# Designing a minibinder for KpsF

The target is arabinose 5-phosphate isomerase KpsF from Corallococcus.

Target sequence: MRISELMQRDVKTIDADECLRSAAERLDTASLGALPVTEHGRVVGLLTDSELFLCSTVHGHDPDVTTVREAMTAPLVTCPEDAPLEAGERLMEQHHLNRLVVVDADHHAVGLLRLDDVASESLTLLRPGEPLEDLSLYS

Starting binder: MSYHDLQFRILKLVMKRFAGKGVSPEFEKELEKEFEKKVEEVAKKHPEDSKEYKEDLREAMKEMFKILIKYIKKNLKQ

Predicted complex (target, then binder):
């Protein structure tokens, strides 16, 4: 089974030079809860609610002048859409990720592979809430 | 979008990540009400969008986040 057969395709992106305020607005409409960050169409990072909270709320950076590039998670682990599903599972396990940006040959975002869609429920439960532990580190 | 609107939107995005995973719609509403109550208190002390106003809102957000994390950890252990 290939990653493209299970990946979520409704992925919205955001340019690295946009401000955090724009990112918050875009993220509110992103059904997948994540925005791959692009430079000239190529994926260079990821922005989620975690990056917004850390940069804007915890560190108090001005959302009107701070760029997505400054707040994004980078460098980003990605996976090709035509890769075997098992390769995506290994990457998520190795890097402790619950989702993985899927790219085409030109490194454009074409989807998002989520651990909940691939891994068994017991595997998800065996990784004690990475988002919970990540969020607790923000205080 | 005001600074208050931005922080409130971030709070909602954070809670949405956990919807159906131990965070009930009732808890979401109560946490939002608590945040808005604190915003009203901050607005009495400082002009909206002043430096002091923004600092106090960020502290209120951090408090809401601590409450959220404590709630999630309690419910996941059960």
């Amino acid at each position: 089974m290939r990653i493209s057969e299970l990946m979520q395709r409704d992925v919205k992106t955001i340019d690295a030079d946009e401000c955090l305020r724009s990112a918050a607005e875009r993220l509110d409409t992103a059904s997948l809860g994540a925005l791959p960050v692009t430079e000239h169409g190529r994926v260079v990072g990821l922005l989620t609610d975690s990056e917004l909270f850390l940069c804007s709320t915890v560190h108090g950076h001005d959302p009107d002048v701070t760029t997505v590039r400054e707040a994004m998670t980078a460098p980003l682990v990605t996976c090709p859409e035509d890769a075997p599903l098992e390769a995506g599972e290994r990457l998520m396990e190795q890097h402790h990720l619950n989702r993985l940006v899927v790219v085409d040959a030109d490194h454009h975002a074409v989807g998002l592979l989520r651990l909940d869609d691939v891994a068994s429920e017991s595997l998800t439960l065996l990784r004690p809430g990475e988002p919970l532990e990540d969020l607790s580190l923000y205080s | 979008m005001s600074y208050h609107d931005l922080q409130f939107r971030i709070l909602k995005l954070v809670m949405k990540r956990f919807a159906g995973k131990g965070v009930s719609p009732e808890f979401e509403k109560e946490l939002e009400k608590e945040f808005e109550k604190k915003v009203e208190e901050v607005a009495k002390k400082h002009p909206e969008d002043s430096k002091e106003y923004k600092e106090d809102l960020r502290e209120a957000m951090k408090e809401m986040f601590k409450i959220l994390i404590k709630y999630i950890k309690k419910n996941l252990k059960q």

Every structure and binding outcome here is predicted, and none comes from experiment.

## 1. Mutant p.Lys16Arg

Lys16, in the binder's first helix, only grazes target Asp28. The mutant's predicted affinity comes out ahead of the starting design's. Arg16 hydrogen-bonds to the backbone of target Leu27 and Ala30, probably because its guanidinium group offers more donors than lysine's amine. This mutant becomes the parent sequence, the best design so far and the basis for further changes.

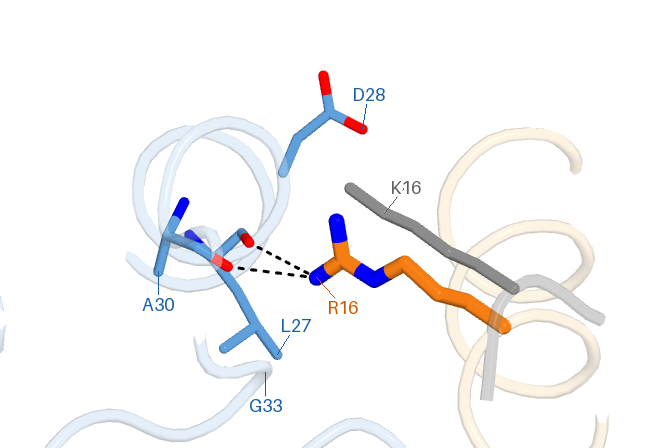
p.Lys16Arg near target Leu27, Asp28 and Ala30, with the old side chain gray, the new one orange and target residues blue. The close-ups each come from a single predicted structure, whose polar contacts are dashed; some don't hold up in repeat predictions, and the text doesn't count them.

## 2. Mutant p.Tyr3Phe and p.Lys62Met

Tyr3 in helix 1 brushes target Ser56, while Lys62 in helix 3 rests on target Thr57 and Val58. In the model, this variant looks like a worse binder than the parent sequence, which stays. Phe3 still brushes Ser56, and Met62 makes only glancing contacts. Looser packing may outweigh new hydrogen bonds from binder Arg58 to the target backbone, but neither change is tested alone.

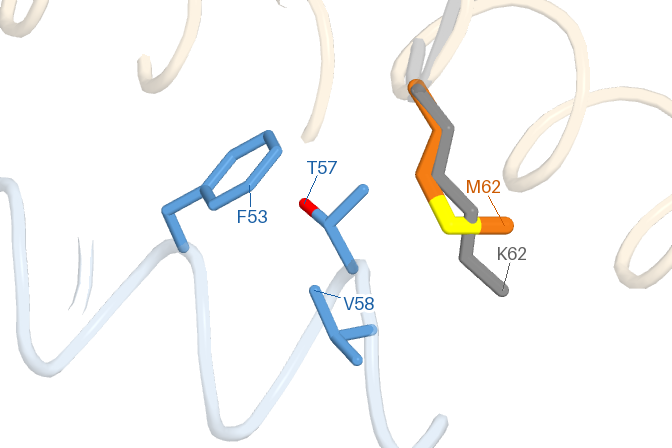
p.Lys62Met near target Phe53, Thr57 and Val58.

## 3. Mutant p.Ile10Val and p.Phe65Trp

Ile10 in helix 1 lies against target Leu52 and Phe53, and Phe65 in helix 3 meets the same Phe53. The prediction suggests much poorer binding, and both changes are dropped. No reliable pose emerges. Shrinking one neighbor of Phe53 while enlarging another may spoil the fit around its ring.

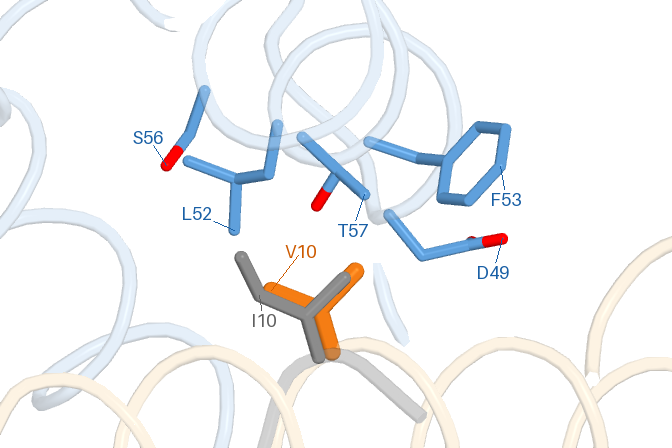
p.Ile10Val laid onto the parent's pose, near target Leu52 and Phe53.

## 4. Mutant p.Arg16Leu

Arg16 hydrogen-bonds to the backbone of target Leu27 and Ala30. Its replacement is predicted to be strongly affinity-reducing, so arginine stays. Leu16 finds no stable contact, and binder Arg17 loses a hydrogen bond to target Thr48. A shorter, nonpolar side chain presumably has nothing to offer these backbone groups.

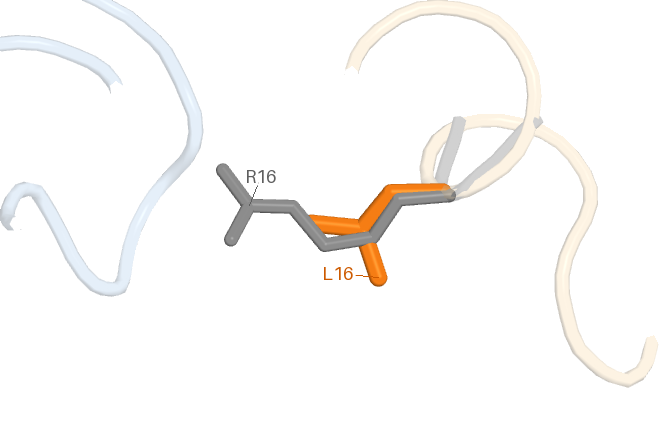
p.Arg16Leu, with no target residue close enough to be drawn.

## 5. Mutant p.Ser2Tyr and p.Arg58Leu

Ser2, in the binder's opening loop, skims target Arg21, and Arg58 in helix 3 lies along target Thr57 and Gly60. Relative to the parent sequence, the pair seems to strongly disfavor complex formation in the model and is discarded. Both new residues make only light contact. The binder shifts, losing contacts with target Glu25, Ser56 and Thr48, so one or both changes probably disturb how it seats.

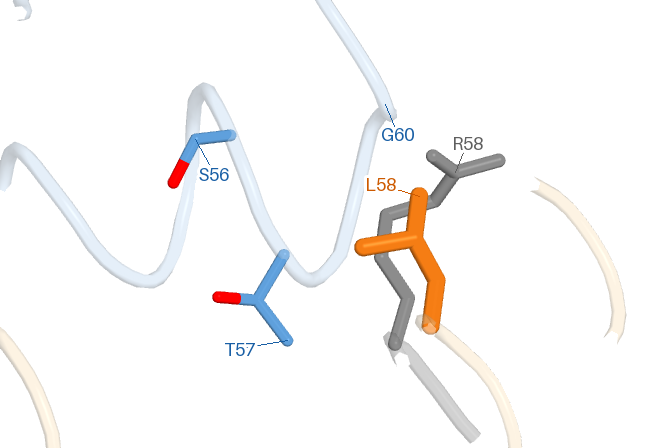
p.Arg58Leu near target Ser56, Thr57 and Gly60.

## 6. Mutant p.Ser2Ala and p.Arg16Ile

Ser2 has only its faint contact with target Arg21, whereas Arg16 bonds to the target backbone. Predicted affinity comes out far behind that of the parent sequence, which stays. The complex cannot be placed with confidence. Isoleucine, like leucine, lacks side-chain donors, making position 16 the likelier cause.

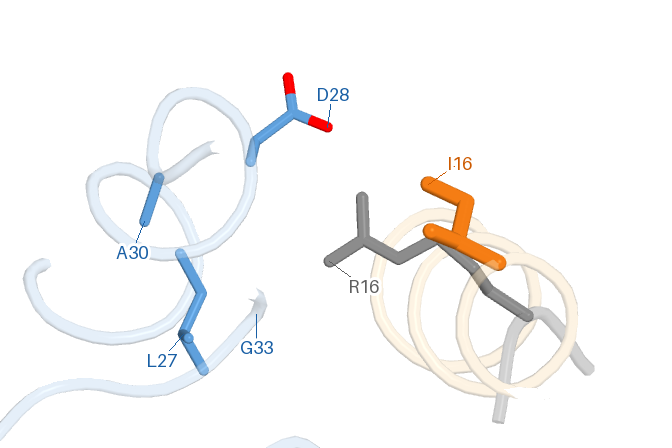
p.Arg16Ile near target Leu27, Asp28 and Ala30.

## 7. Mutant p.Ile10Met

Ile10 sits against target Leu52 and Phe53. The methionine variant looks like a much worse binder in the prediction and is set aside. Met10 keeps both partners and reaches target Ser56. Elsewhere, the binder gains packing on target Leu126 and Leu132 but loses the bond to Thr48. These contacts do not explain so large a drop, though a flexible chain may fit less snugly than branched isoleucine.

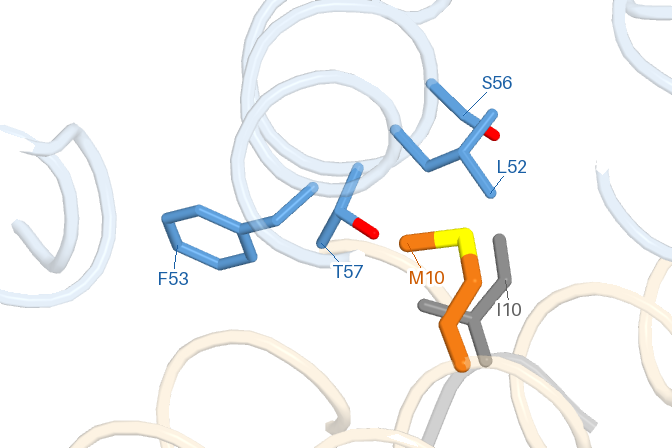
p.Ile10Met near target Leu52, Phe53 and Ser56.

## 8. Mutant p.Val14Leu and p.Ile69Met

Val14 in helix 1 touches target Asp49, while Ile69 in helix 3 has no regular partner. Modelling suggests better binding, and this mutant becomes the parent sequence. Leu14 reaches target Phe53 as well as Asp49, binder Phe65 gains contact with target Leu135, and Met69 remains unengaged. Fuller hydrophobic packing around Phe53 is a plausible reason, although the two changes are not separated.

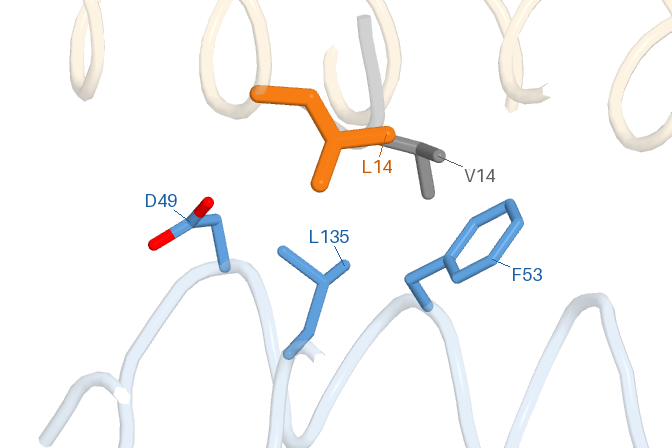
p.Val14Leu near target Asp49, Phe53 and Leu135.

## 9. Mutant p.Lys21Tyr and p.Phe65Tyr

Lys21, in the loop after helix 1, leans on target Leu125, and Phe65 contacts target Phe53 and Leu135. The pair is predicted to be affinity-reducing and is not kept. Tyr21 has no lasting contact, Tyr65 retains only Phe53, and binder Leu76 leaves Leu125. Thinner packing might contribute, but this mutant alone cannot tell us which change matters.

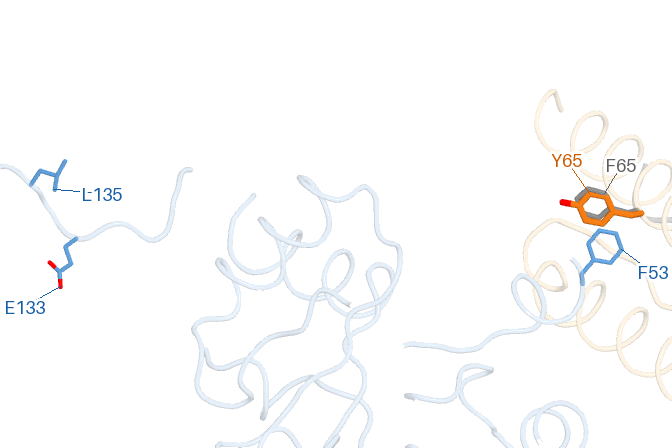
p.Phe65Tyr near target Phe53, Glu133 and Leu135.

## 10. Mutant p.Lys12Arg and p.Lys62Ile

Lys12 in helix 1 has no consistent target contact, and Lys62 rests on target Val58. Relative to the parent sequence, these changes seem to leave predicted complex formation about the same, and neither is adopted. Arg12 stays free and Ile62 keeps the Val58 contact, suggesting that this contact depends more on a hydrocarbon surface than on charge.

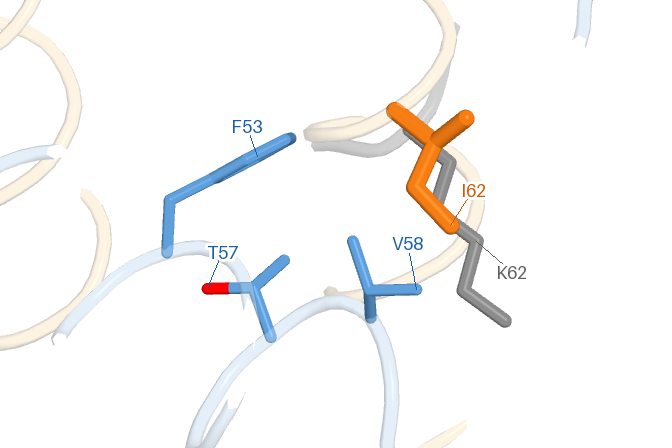
p.Lys62Ile near target Phe53, Thr57 and Val58.

## 11. Mutant p.Lys62Ser and p.Leu76Phe

Lys62 contacts target Val58, and Leu76, late in helix 3, contacts target Leu125. The mutant's computed affinity comes out behind, so the parent sequence stays. Neither new residue holds a contact, and binder Lys21 also leaves Leu125. Serine is probably too short to cover Val58, though the phenylalanine may share responsibility.

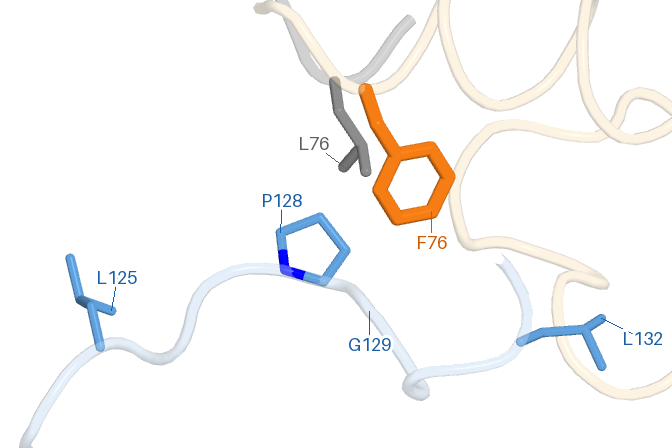
p.Leu76Phe near target Leu125, Pro128 and Leu132.

## 12. Mutant p.Ile10Val

Ile10 spans target Leu52 and Phe53. With valine as its only change, the variant is predicted to be a worse binder and is dropped. Val10, one carbon smaller, keeps Phe53 but loses Leu52. Taken with the methionine result, this suggests that the site selects for both size and shape.

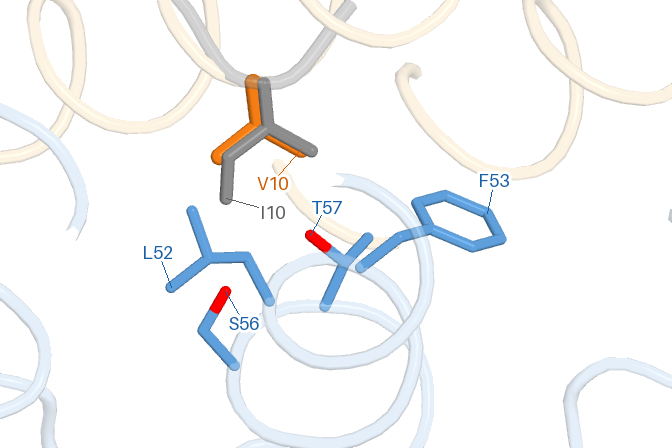
p.Ile10Val near target Leu52, Phe53 and Ser56.

## 13. Mutant p.Leu6Gln and p.Leu13Phe

These helix 1 leucines cover target Pro63 and Leu27, respectively. The prediction suggests far poorer binding, and both leucines stay. There is no dependable pose to inspect. A polar amide beside the proline could be unfavorable, as could a bulky ring crowding Leu27.

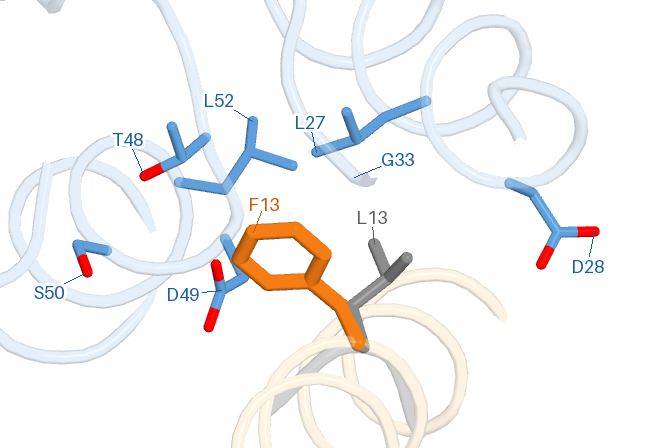
p.Leu13Phe laid onto the parent's pose, near target Leu27, Asp49 and Leu52.

## 14. Mutant p.Leu14Lys and p.Arg16Gln

Leu14 touches target Asp49 and Phe53, while Arg16 now bonds to the backbone of target Leu27, Asp28 and Ala30. The pair is modelled as strongly affinity-reducing and is discarded. Lys14 keeps both partners and adds a salt bridge to Asp49, but Gln16 loses its hold, and packing on target Leu125 and Leu135 disappears. The new salt bridge apparently cannot compensate, and glutamine may lack the reach and charge that position 16 needs.

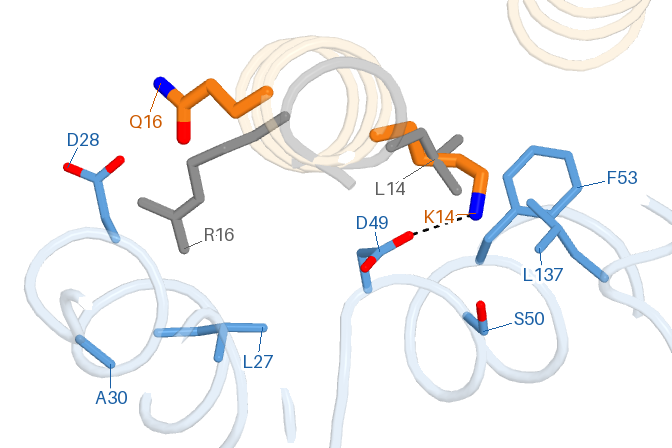
p.Leu14Lys and p.Arg16Gln near target Leu27, Asp28, Ala30, Asp49 and Phe53.

## 15. Mutant p.Phe65Tyr

Phe65 lies against target Phe53 and Leu135. On its own, tyrosine seems to leave predicted complex formation essentially unaffected, and the parent sequence stays. Tyr65 keeps both contacts, touches target Glu133 and hydrogen-bonds to the backbone of target Leu132 and Glu133. Lost binder contacts with target Leu125, or the cost of desolvating the hydroxyl, may offset these gains. The result points toward p.Lys21Tyr, alone or in combination, as the liability in mutant 9.

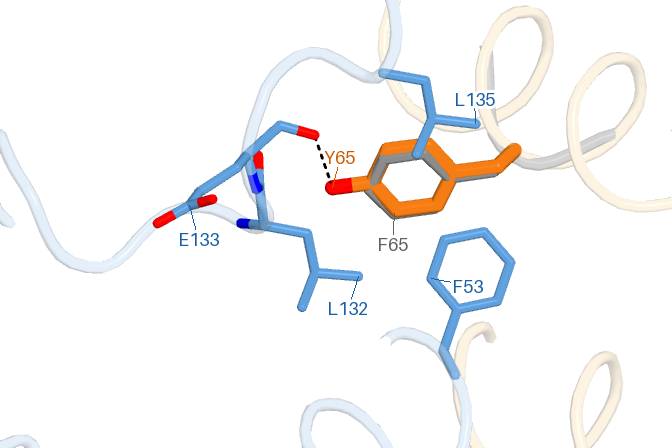
p.Phe65Tyr near target Phe53, Leu132, Glu133 and Leu135.

## 16. Mutant p.Met69Ser and p.Ile72Val

Neither Met69 nor Ile72, both in helix 3, steadily touches the target. Predicted affinity comes out about even with the parent sequence, which is retained. The smaller residues also make no stable contact, probably explaining the tolerance, and binder Lys21 leaves target Leu125 at little apparent cost. Methionine thus seems dispensable, which hints that Leu14 drove the gain in mutant 8.

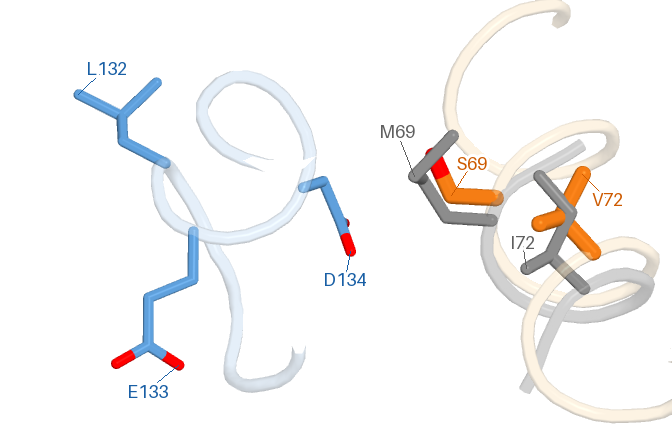
p.Met69Ser and p.Ile72Val near target Leu132, Glu133 and Asp134.

## 17. Mutant p.Leu13Val and p.Phe65Val

Leu13 covers target Leu27, and Phe65 covers target Phe53 and Leu135. In the model, this variant looks like a far worse binder, and it is not carried forward. No trustworthy pose is found. Two short valines may leave gaps at both hydrophobic sites, and valine also suits helices less well than leucine does.

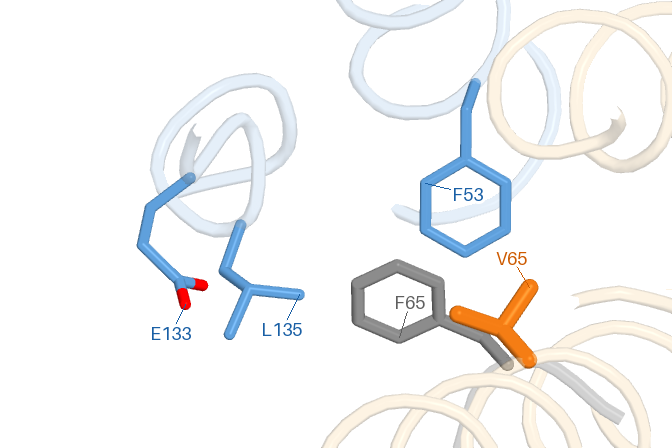
p.Phe65Val near target Phe53, Glu133 and Leu135.

## 18. Mutant p.Phe65Leu

Phe65 presents an aromatic ring to target Phe53 and Leu135. Modelling leucine here suggests poorer binding, so phenylalanine stays. Leu65 touches both residues, so lost partners are not the explanation. Since tyrosine is tolerated, a flat six-membered ring probably fills the space better.

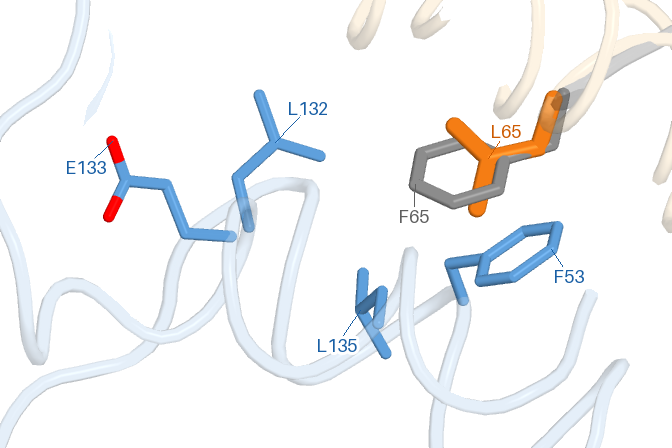
p.Phe65Leu near target Phe53, Leu132 and Leu135.

## 19. Mutant p.Arg9Leu and p.Glu41Lys

Arg9 in helix 1 lies on target Ala24 and Asp28 and forms a salt bridge with the latter. Glu41 in helix 2 has no steady target contact. The pair is predicted to be affinity-enhancing and becomes the parent sequence. Leu9 keeps the packing, and Lys41 remains unengaged. Binder Arg16 takes over the Asp28 salt bridge, giving up its backbone bonds to target Leu27 and Ala30, while binder Met1 loses its packing on target Arg21. Leucine may suit the nonpolar Ala24 while freeing Asp28 for Arg16, but an indirect contribution from Lys41 cannot be excluded.

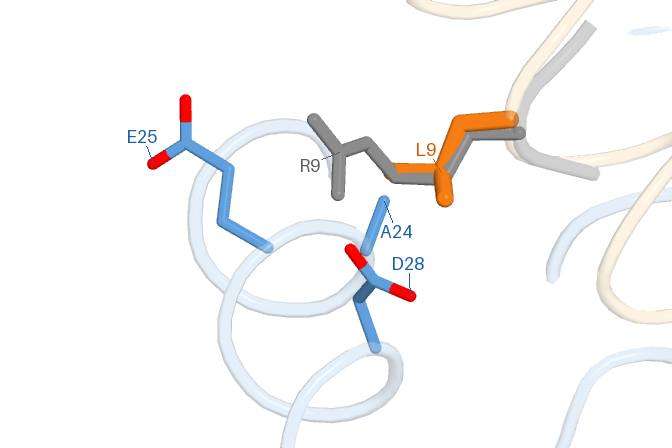
p.Arg9Leu near target Ala24, Glu25 and Asp28.

## What the target wants from a binder

The best design overall is mutant 19, carrying p.Arg9Leu, p.Val14Leu, p.Lys16Arg, p.Glu41Lys and p.Ile69Met. It is predicted to bind far better than the starting design, with a confidently modelled interface.

Final binder: MSYHDLQFLILKLLMRRFAGKGVSPEFEKELEKEFEKKVEKVAKKHPEDSKEYKEDLREAMKEMFKILMKYIKKNLKQ

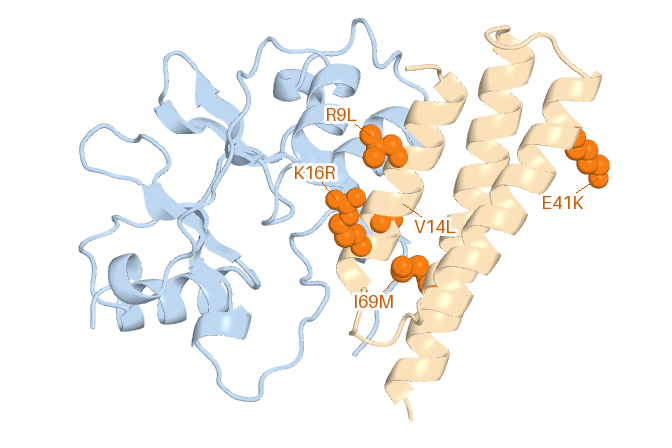
The whole final complex, with the target pale blue, the binder pale orange and side chains that differ from the start as orange spheres.

The predictions favor a closely fitted hydrophobic center around target Phe53, supplied by binder helices 1 and 3. Position 10 prefers isoleucine, position 14 does well with leucine, and position 65 prefers phenylalanine or tyrosine. Binder leucines 6, 9 and 13 extend the packing to target Pro63, Ala24 and Leu27, while Arg58 and a sufficiently large residue at 62 cover target Thr57 and Val58. Support for these flanking positions comes only from paired changes.

Among polar contacts, the predictions most clearly favor binder Arg16, which pairs with target Asp28 and its backbone. Binder Gln7 bonds to target Ser56 and Thr57, and Arg17 forms salt bridges with target Asp49 and Glu130, though neither position is varied. Lys21 ends up paired with target Asp116. Binder positions 12, 69 and 72 appear tolerant.

The models argue against uncharged residues at 16, valine or methionine at 10, and small aliphatic residues at 65. Extra contacts alone do not ensure better predicted binding, and the favored designs preserve both the fit around Phe53 and the arginine beside Asp28.